# Tuning a nanobody against the Salmonella enterica derepression protein

The starting design is a 118-residue nanobody (VHH) with no reliably predicted position on its target, the derepression protein of Salmonella enterica. Every structure and outcome described here reflects a model's prediction of the interface, and none is a lab measurement.

Target sequence: MANRKPRHTHADAQRIHTHTEIDRRLFRAERLVRCMYFEAISDSSPVAELCMSSVLSYLADDLRDLRKLTEKSRQ

Starting nanobody: QVQLVESGGGMVQPGGSLRLSCAASGFSDDESMASWVRRAPGKGPEWVSTIFIVIGLINYADSVKGRFTISRDNAKNTLYLQMNSLKPEDTALYYCAAADAKNDEKHWGQGTQVTVSS

A model of the two together, with the target as the first chain:
């Protein structure tokens, strides 16, 4: 079977984990923002009006975690 | 073509329970959110609950918190609304709606009637 040999040292594995987590969080934040943007430009959307605070709270926390991960990635 | 079909409505006494279903077909793969909306006689639409499918974030209208539970079975592409402790003011035509993320379009079912009375 090809691909049995590890490609990563311990330090490399840690950096890859950090970058993978950054990518995952960016992807889901983008999807959520796109959903809310579409609801906001739709006429009279109850989702845009009534869910905005919970969505923004989730995004604020996610962006804070992302900032911490990018600081870690630079070290 | 996207189709949403609601079922599970009916007549129930106050304090009773019902589970609504919304079977979805025709979505390619990127359904992003799904909602329940209700319309009582002589009134405009009232939002009930939304699930943001990718992140699992769930929101409820204040009027139903603690009594209603939204959920989704991804294998069956079916959205549910478990309604407990039903009140006469919950009487309405209940619609499901789902966003088609690839086309940025919202799709609606035909609705299922819920009647809560003695």
């Amino acid at each position: 079977m090809a691909n049995r040999k590890p490609r990563h040292t311990h330090a490399d594995a840690q950096r890859i984990h950090t970058h993978t987590e950054i990518d995952r969080r960016l992807f889901r934040a983008e999807r959520l923002v796109r959903c809310m943007y579409f609801e906001a430009i739709s006429d009279s959307s109850p989702v845009a009006e009534l869910c905005m605070s919970s969505v923004l709270s989730y995004l604020a926390d996610d962006l804070r975690d992302l900032r911490k991960l990018t600081e870690k990635s630079r070290q | 073509q996207v189709q949403l079909v609601e079922s599970g409505g009916g007549m129930v006494q106050p304090g009773g329970s019902l589970r609504l279903s919304c079977a979805a077909s025709g979505f390619s793969d990127d359904e992003s959110m799904a909602s329940w909306v209700r319309r009582a006689p002589g009134k405009g639409p009232e939002w009930v609950s939304t699930i943001f499918i990718v992140i699992g974030l769930i929101n409820y209208a204040d009027s139903v918190k603690g009594r209603f539970t939204i959920s989704r079975d991804n294998a069956k592409n079916t959205l549910y609304l478990q309604m407990n402790s039903l009140k006469p003011e919950d009487t309405a035509l209940y619609y499901c709606a789902a966003a088609d993320a690839k086309n940025d379009e919202k799709h609606w079912g035909q609705g299922t009637q819920v009647t809560v009375s003695s």

Numbering runs sequentially along each chain, with no antibody scheme. Each step mutates the parent, meaning the best design so far, and is judged against it.

## 1. V54K + L57V

Val54 and Leu57 lie in the nanobody's CDR2, with no contacts that can yet be assigned. The double mutant ranks lower and is dropped. Its placement is also uncertain, so contacts cannot explain the result.

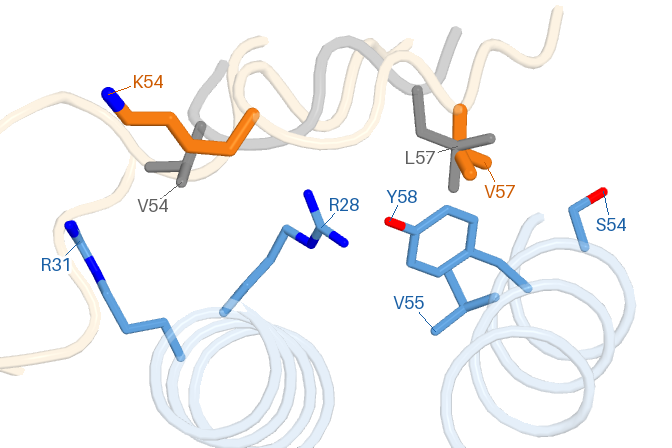
V54K + L57V, with old side chains in gray, new ones in orange, and target residues including Arg28, Arg31 and Val55 in blue. Here and below, any dashes link polar atoms that lie close in one sampled model; the description keeps to bonds found in a majority of the models.

## 2. E105V

Glu105, in CDR3, likewise has no known partner. With valine there, the design ranks about the same, and the parent stays. Removing this negative charge is not enough to settle the nanobody on the target.

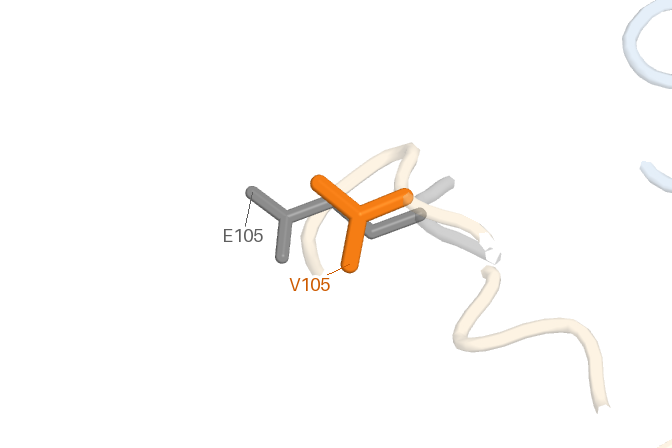
E105V, with the old binder laid onto the new pose and no target residue near enough to draw.

## 3. V54L

Val54, still without defined contacts, becomes leucine, which is larger by one carbon. The design ranks far higher and becomes the parent.

The nanobody now has a defined pose, with Leu54 against Phe27, Arg28 and Arg31 on a target helix. An aromatic ring and the aliphatic stems of arginines can form a hydrophobic patch. Leucine probably reaches it better than valine, without bringing a positive charge near the arginines as the lysine of step 1 would.

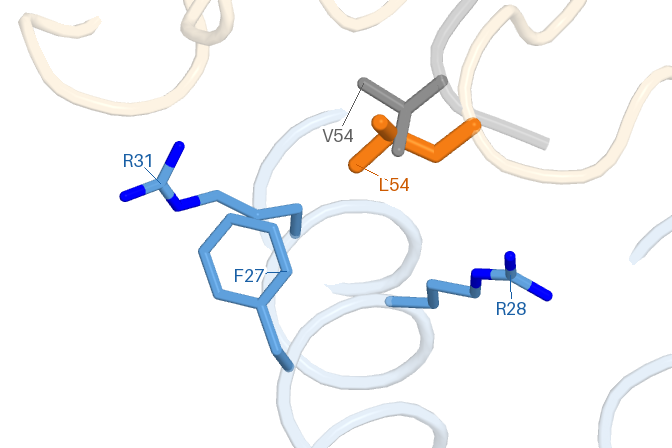
V54L beside target Phe27, Arg28 and Arg31.

## 4. K102D

Lys102 in CDR3 only grazes target Arg31 and Arg34, and aspartate reverses its charge. Predicted affinity is lower, so lysine stays.

Asp102 does form a salt bridge with Arg31, but the nanobody's Met33 and Phe52 lose contact with target Val47. An exposed ion pair may be worth less than that hydrophobic packing.

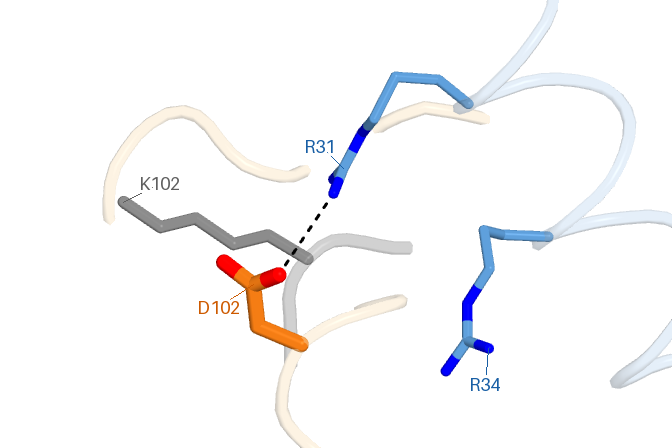
K102D with target Arg31 and Arg34.

## 5. D104T

Asp104, also in CDR3, forms a salt bridge with target Arg34 and rests against target Phe38. Threonine here is predicted to destabilize the complex and is not kept.

Thr104 has no lasting contact with the target. The nanobody's Asn103 picks up target Cys35, which apparently does not make up for the lost charge pairing and packing.

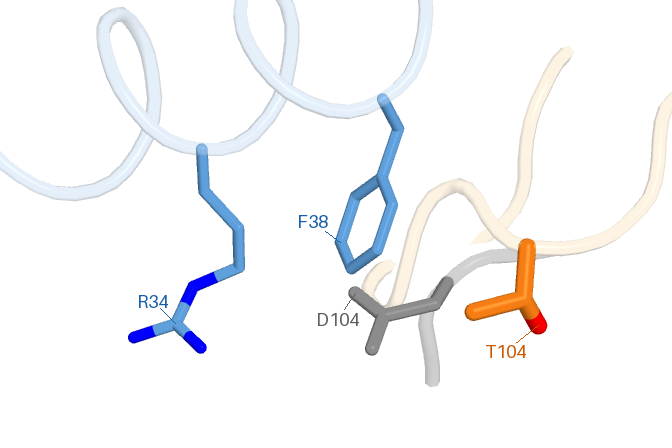
D104T with target Arg34 and Phe38.

## 6. S32D + K106R

Ser32 in CDR1 brushes target Cys35, while Lys106 in CDR3 forms a salt bridge with target Glu39. The pair of mutations ranks better, and both carry forward.

Asp32 forms a salt bridge with target Arg31 and sits against Cys35. Arg106 keeps the bridge to Glu39 and adds contact with target Phe38, a good partner for a flat guanidinium group. These gains seem to outweigh the nanobody's Phe52 leaving target Val47, though neither mutation can be credited alone.

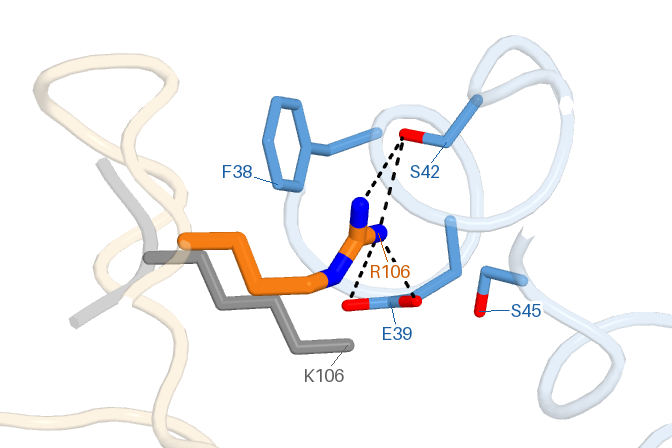
K106R with target Phe38, Glu39, Ser42 and Ser45.

## 7. L54E + L57N

In the parent, Leu54 lies against target Phe27 and Arg31, and Leu57 against target Ser54 and Val55. With both made polar, the design ranks far lower and is discarded.

The model can no longer place the nanobody reliably. Glutamate might look attractive beside arginines, but this surface probably needs nonpolar contact from CDR2. The share of each mutation is unknown.

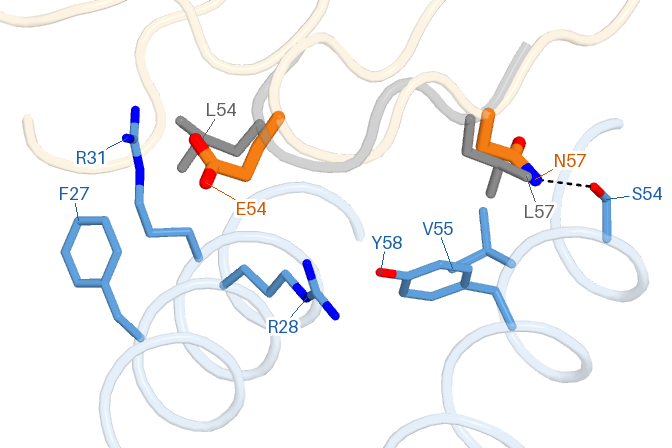
L54E + L57N with target residues including Phe27, Arg31, Ser54 and Val55.

## 8. L54G + K102D

This step removes the Leu54 side chain from target Phe27 and Arg31, and swaps Lys102, in marginal contact with Arg31, for aspartate. The combination is predicted to be harmful, so the parent stands.

Gly54 only skims target Arg28, and the nanobody's Arg106 loses target Phe38. Asp102 again pairs with Arg31, and the nanobody's Asp32 gains packing there too. Those additions apparently cannot replace leucine's bulk, although K102D also ranks lower by itself.

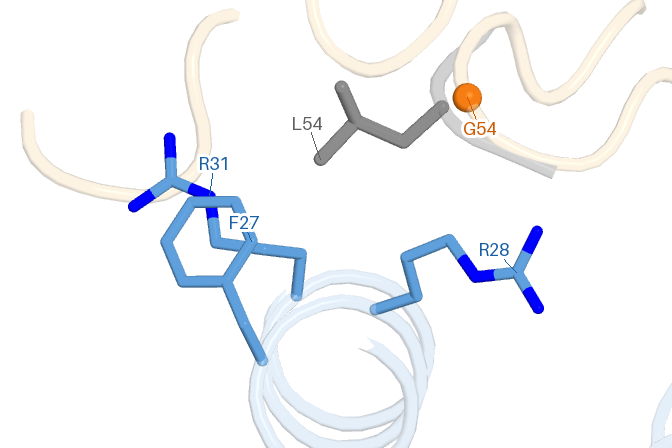
L54G with target Phe27, Arg28 and Arg31.

## 9. L57K

Leu57, which covers target Ser54 and Val55, now changes alone to lysine. The design ranks worse, and leucine is retained.

Lys57 keeps just a faint contact with Ser54, and the nanobody's Asn59 loses its hydrogen bond to that serine. Elsewhere, Asp32 gains packing with target Arg31, and Ala101 a backbone hydrogen bond with target Arg34. The likely problem is that a charged side chain makes a poor cover for Val55.

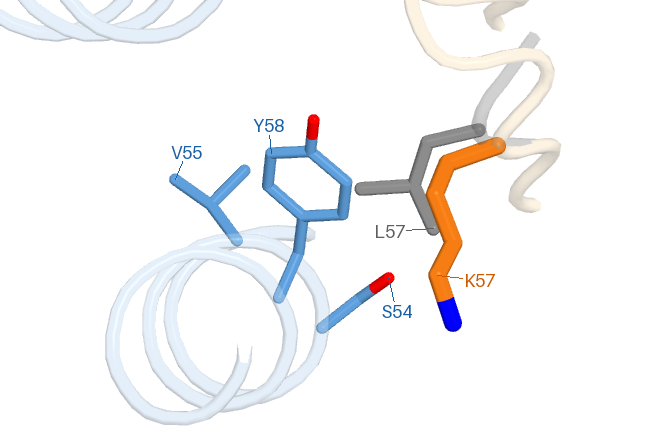
L57K with target Ser54, Val55 and Tyr58.

## 10. N59T

Asn59 in CDR2 touches target Cys51 and hydrogen-bonds to target Ser54. With threonine, predicted affinity is lower, and the mutation is dropped.

Thr59 still meets Cys51 but lacks the hydrogen bond, perhaps because its hydroxyl has less reach than the amide. Framework Trp47 also trades target Cys51 for Ser45.

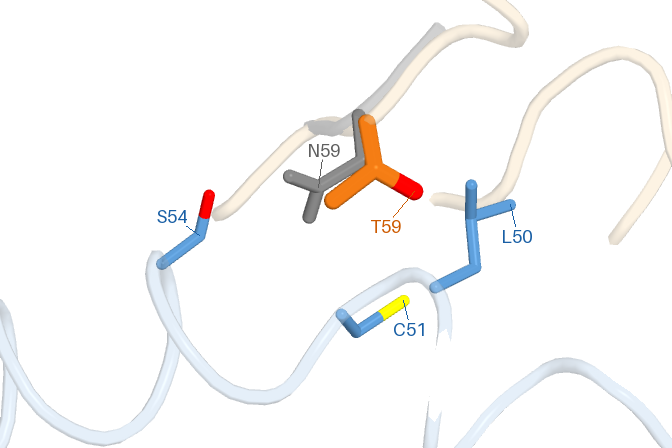
N59T with target Leu50, Cys51 and Ser54.

## 11. E105R

Glu105 makes only glancing contact with target Phe38, and arginine reverses its charge. The mutation is predicted to stabilize the complex and joins the parent.

Arg105 is just as peripheral, so its own contacts do not explain the gain. Elsewhere, the nanobody's Ala99 and Ala101 meet Phe38 as Asp104 leaves it, and Thr50 reaches target Cys51 as Trp47 leaves target Leu50 and Cys51. The effect may be indirect, through loop seating or longer-range electrostatics. Valine makes no difference in step 2, but that parent lacks a settled pose.

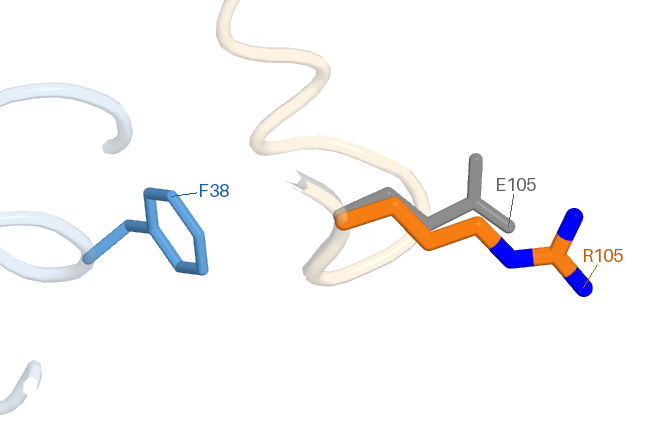
E105R beside target Phe38.

## 12. I55S + R106Y

Ile55 in CDR2 nestles among target Arg28, Leu32 and Tyr58, while Arg106 holds target Phe38 and Glu39. The double mutant ranks far worse and is rejected.

Its position on the target becomes uncertain. Serine offers little hydrophobic surface and tyrosine cannot form the salt bridge, so the CDR2 and CDR3 anchors plausibly weaken together.

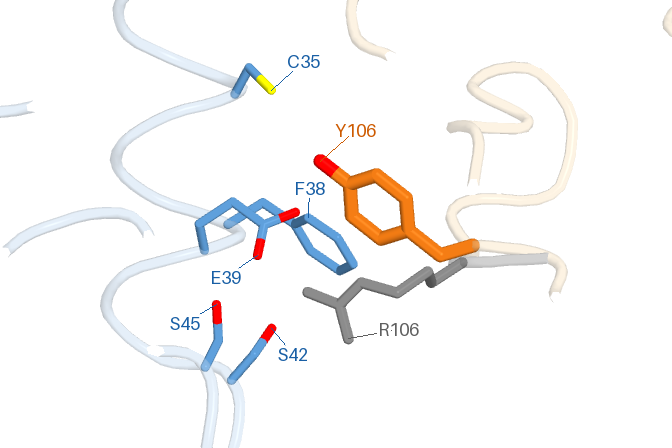
R106Y, with the variant laid onto the earlier design's pose near target Cys35, Phe38 and Glu39.

## 13. D30V + R106Y

Asp30 in CDR1 makes a backbone hydrogen bond with target Arg31. It becomes valine, while tyrosine again replaces Arg106 at target Phe38 and Glu39. Predicted affinity is much lower, and neither mutation is kept.

Val30 preserves the backbone bond, and neighboring Asp29 gains a salt bridge with Arg31. Tyr106 still contacts Phe38, but the Glu39 bridge is gone, and the nanobody's Ala101 loses target Arg34. R106Y is the common suspect in steps 12 and 13, although neither isolates it.

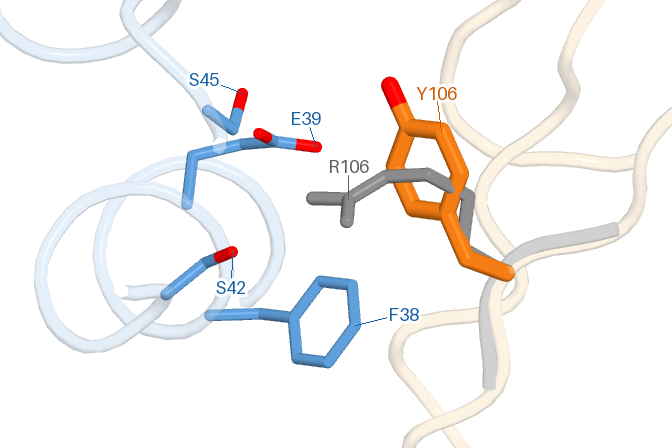
R106Y with target Phe38, Glu39, Ser42 and Ser45.

## 14. I55V

Ile55, against target Arg28, Leu32 and Tyr58, is shortened by one carbon. The change is predicted to be harmless but no improvement, so the parent stays.

Val55 keeps Arg28 and Tyr58 while losing Leu32, and other nanobody contacts reshuffle around target Leu50, Cys51 and Phe38. A smaller branched hydrophobe seems sufficient here.

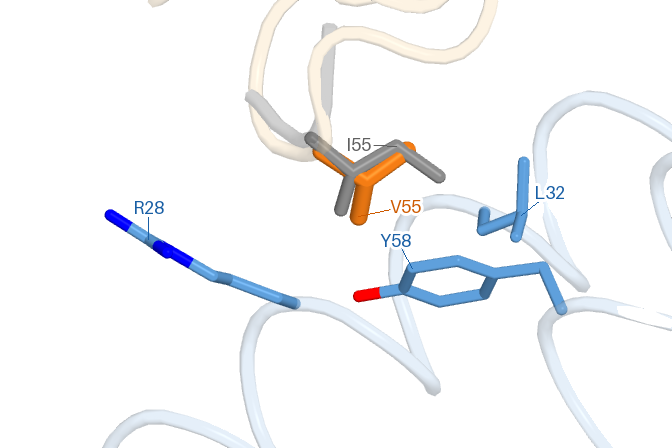
I55V with target Arg28, Leu32 and Tyr58.

## 15. A101I

Ala101 in CDR3 sits against target Arg34, Cys35 and Phe38. Isoleucine leaves the ranking essentially unchanged and is not adopted.

Ile101 touches the same residues. Framework Trp47 gains target Leu50, while the nanobody's Met33 and Thr50 lose target Val47 and Cys51, respectively. There appears to be room for extra bulk, but no new pocket for it to fill.

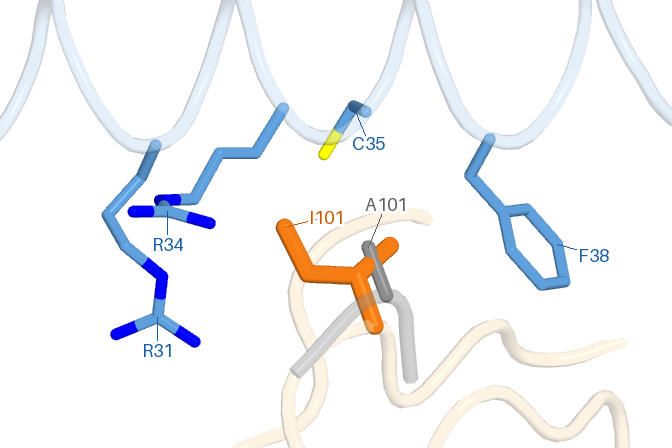
A101I with target Arg31, Arg34, Cys35 and Phe38.

## 16. N59Q + R106I

Asn59, at target Cys51 and Ser54, is lengthened to glutamine, and Arg106, at target Phe38 and Glu39, becomes isoleucine. This design ranks far lower and is set aside.

The nanobody adopts a different pose. Gln59 lies against target Ser54 and hydrogen-bonds to it and to target Ser57. Ile106 meets target Glu39 and Val47, with a backbone hydrogen bond to Glu39 but no salt bridge. Losing that charge pair is again a plausible cause, though glutamine may contribute.

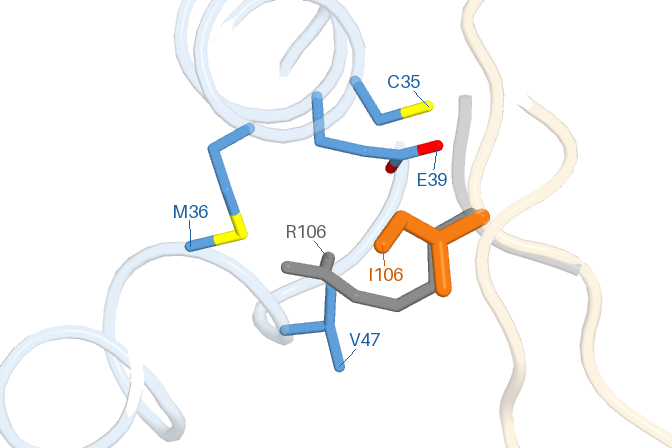
R106I, with the old binder laid onto the new pose near target Cys35, Met36, Glu39 and Val47.

## 17. N59F + R105W

Aromatic residues replace Asn59, the partner of target Cys51 and Ser54, and Arg105, at the fringe of target Phe38. Together they are predicted to destabilize the complex greatly, and the parent is retained.

Phe59 spreads over target Cys51, Ser54, Val55 and Tyr58 without the hydrogen bond, while Trp105 hardly engages Phe38. The pose shifts: framework residues gain contact with target Pro46 and Leu50, but the nanobody's Met33 loses target Val47, and its Thr50 and Phe52 lose Cys51. The added bulk may displace existing packing, and either mutation could be responsible.

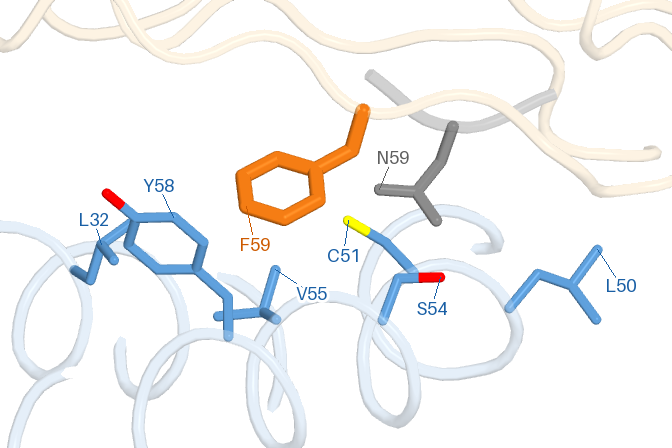
N59F with target residues including Cys51, Ser54, Val55 and Tyr58.

## The final design and what the target wants

The best design comes from step 11 and carries S32D + V54L + E105R + K106R. It ranks far higher than the start, with moderate confidence in its predicted interface.

Final nanobody: QVQLVESGGGMVQPGGSLRLSCAASGFSDDEDMASWVRRAPGKGPEWVSTIFILIGLINYADSVKGRFTISRDNAKNTLYLQMNSLKPEDTALYYCAAADAKNDRRHWGQGTQVTVSS

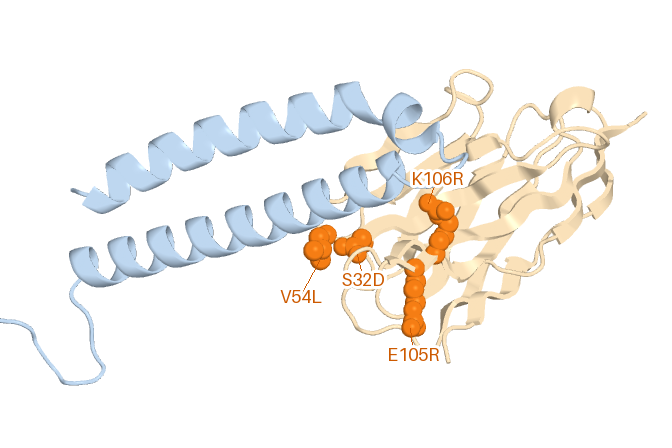
The whole final complex, with the target in pale blue, the binder in pale orange and side chains that differ from the start as orange spheres.

The predictions favor a hydrophobic CDR2 laid across this mostly helical site. Leucine at nanobody position 54, against target Phe27, Arg28 and Arg31, gives the clearest gain. Position 55 accepts isoleucine or valine, position 57 prefers leucine to lysine, and position 59 does best with asparagine hydrogen-bonded to target Ser54. The nanobody's Met33, Trp47, Thr50, Phe52 and Ala99 supply further packing, though no step tests them.

Around that core, the predictions favor specific charge pairs: nanobody Asp32 with target Arg31, and nanobody Arg106 with target Glu39, alongside Phe38. In CDR3, position 101 takes alanine or isoleucine, and arginine at 105 is predicted to be helpful for unclear reasons. Asp104 ranks above threonine, although its salt bridge is not among the final design's main contacts.

The changes to avoid, by these predictions, are polar or tiny replacements for the CDR2 hydrophobes, combinations that remove the positive charge at 106, and paired aromatics at 59 and 105. They also disfavor a new salt bridge that comes at the expense of hydrophobic packing, as with K102D.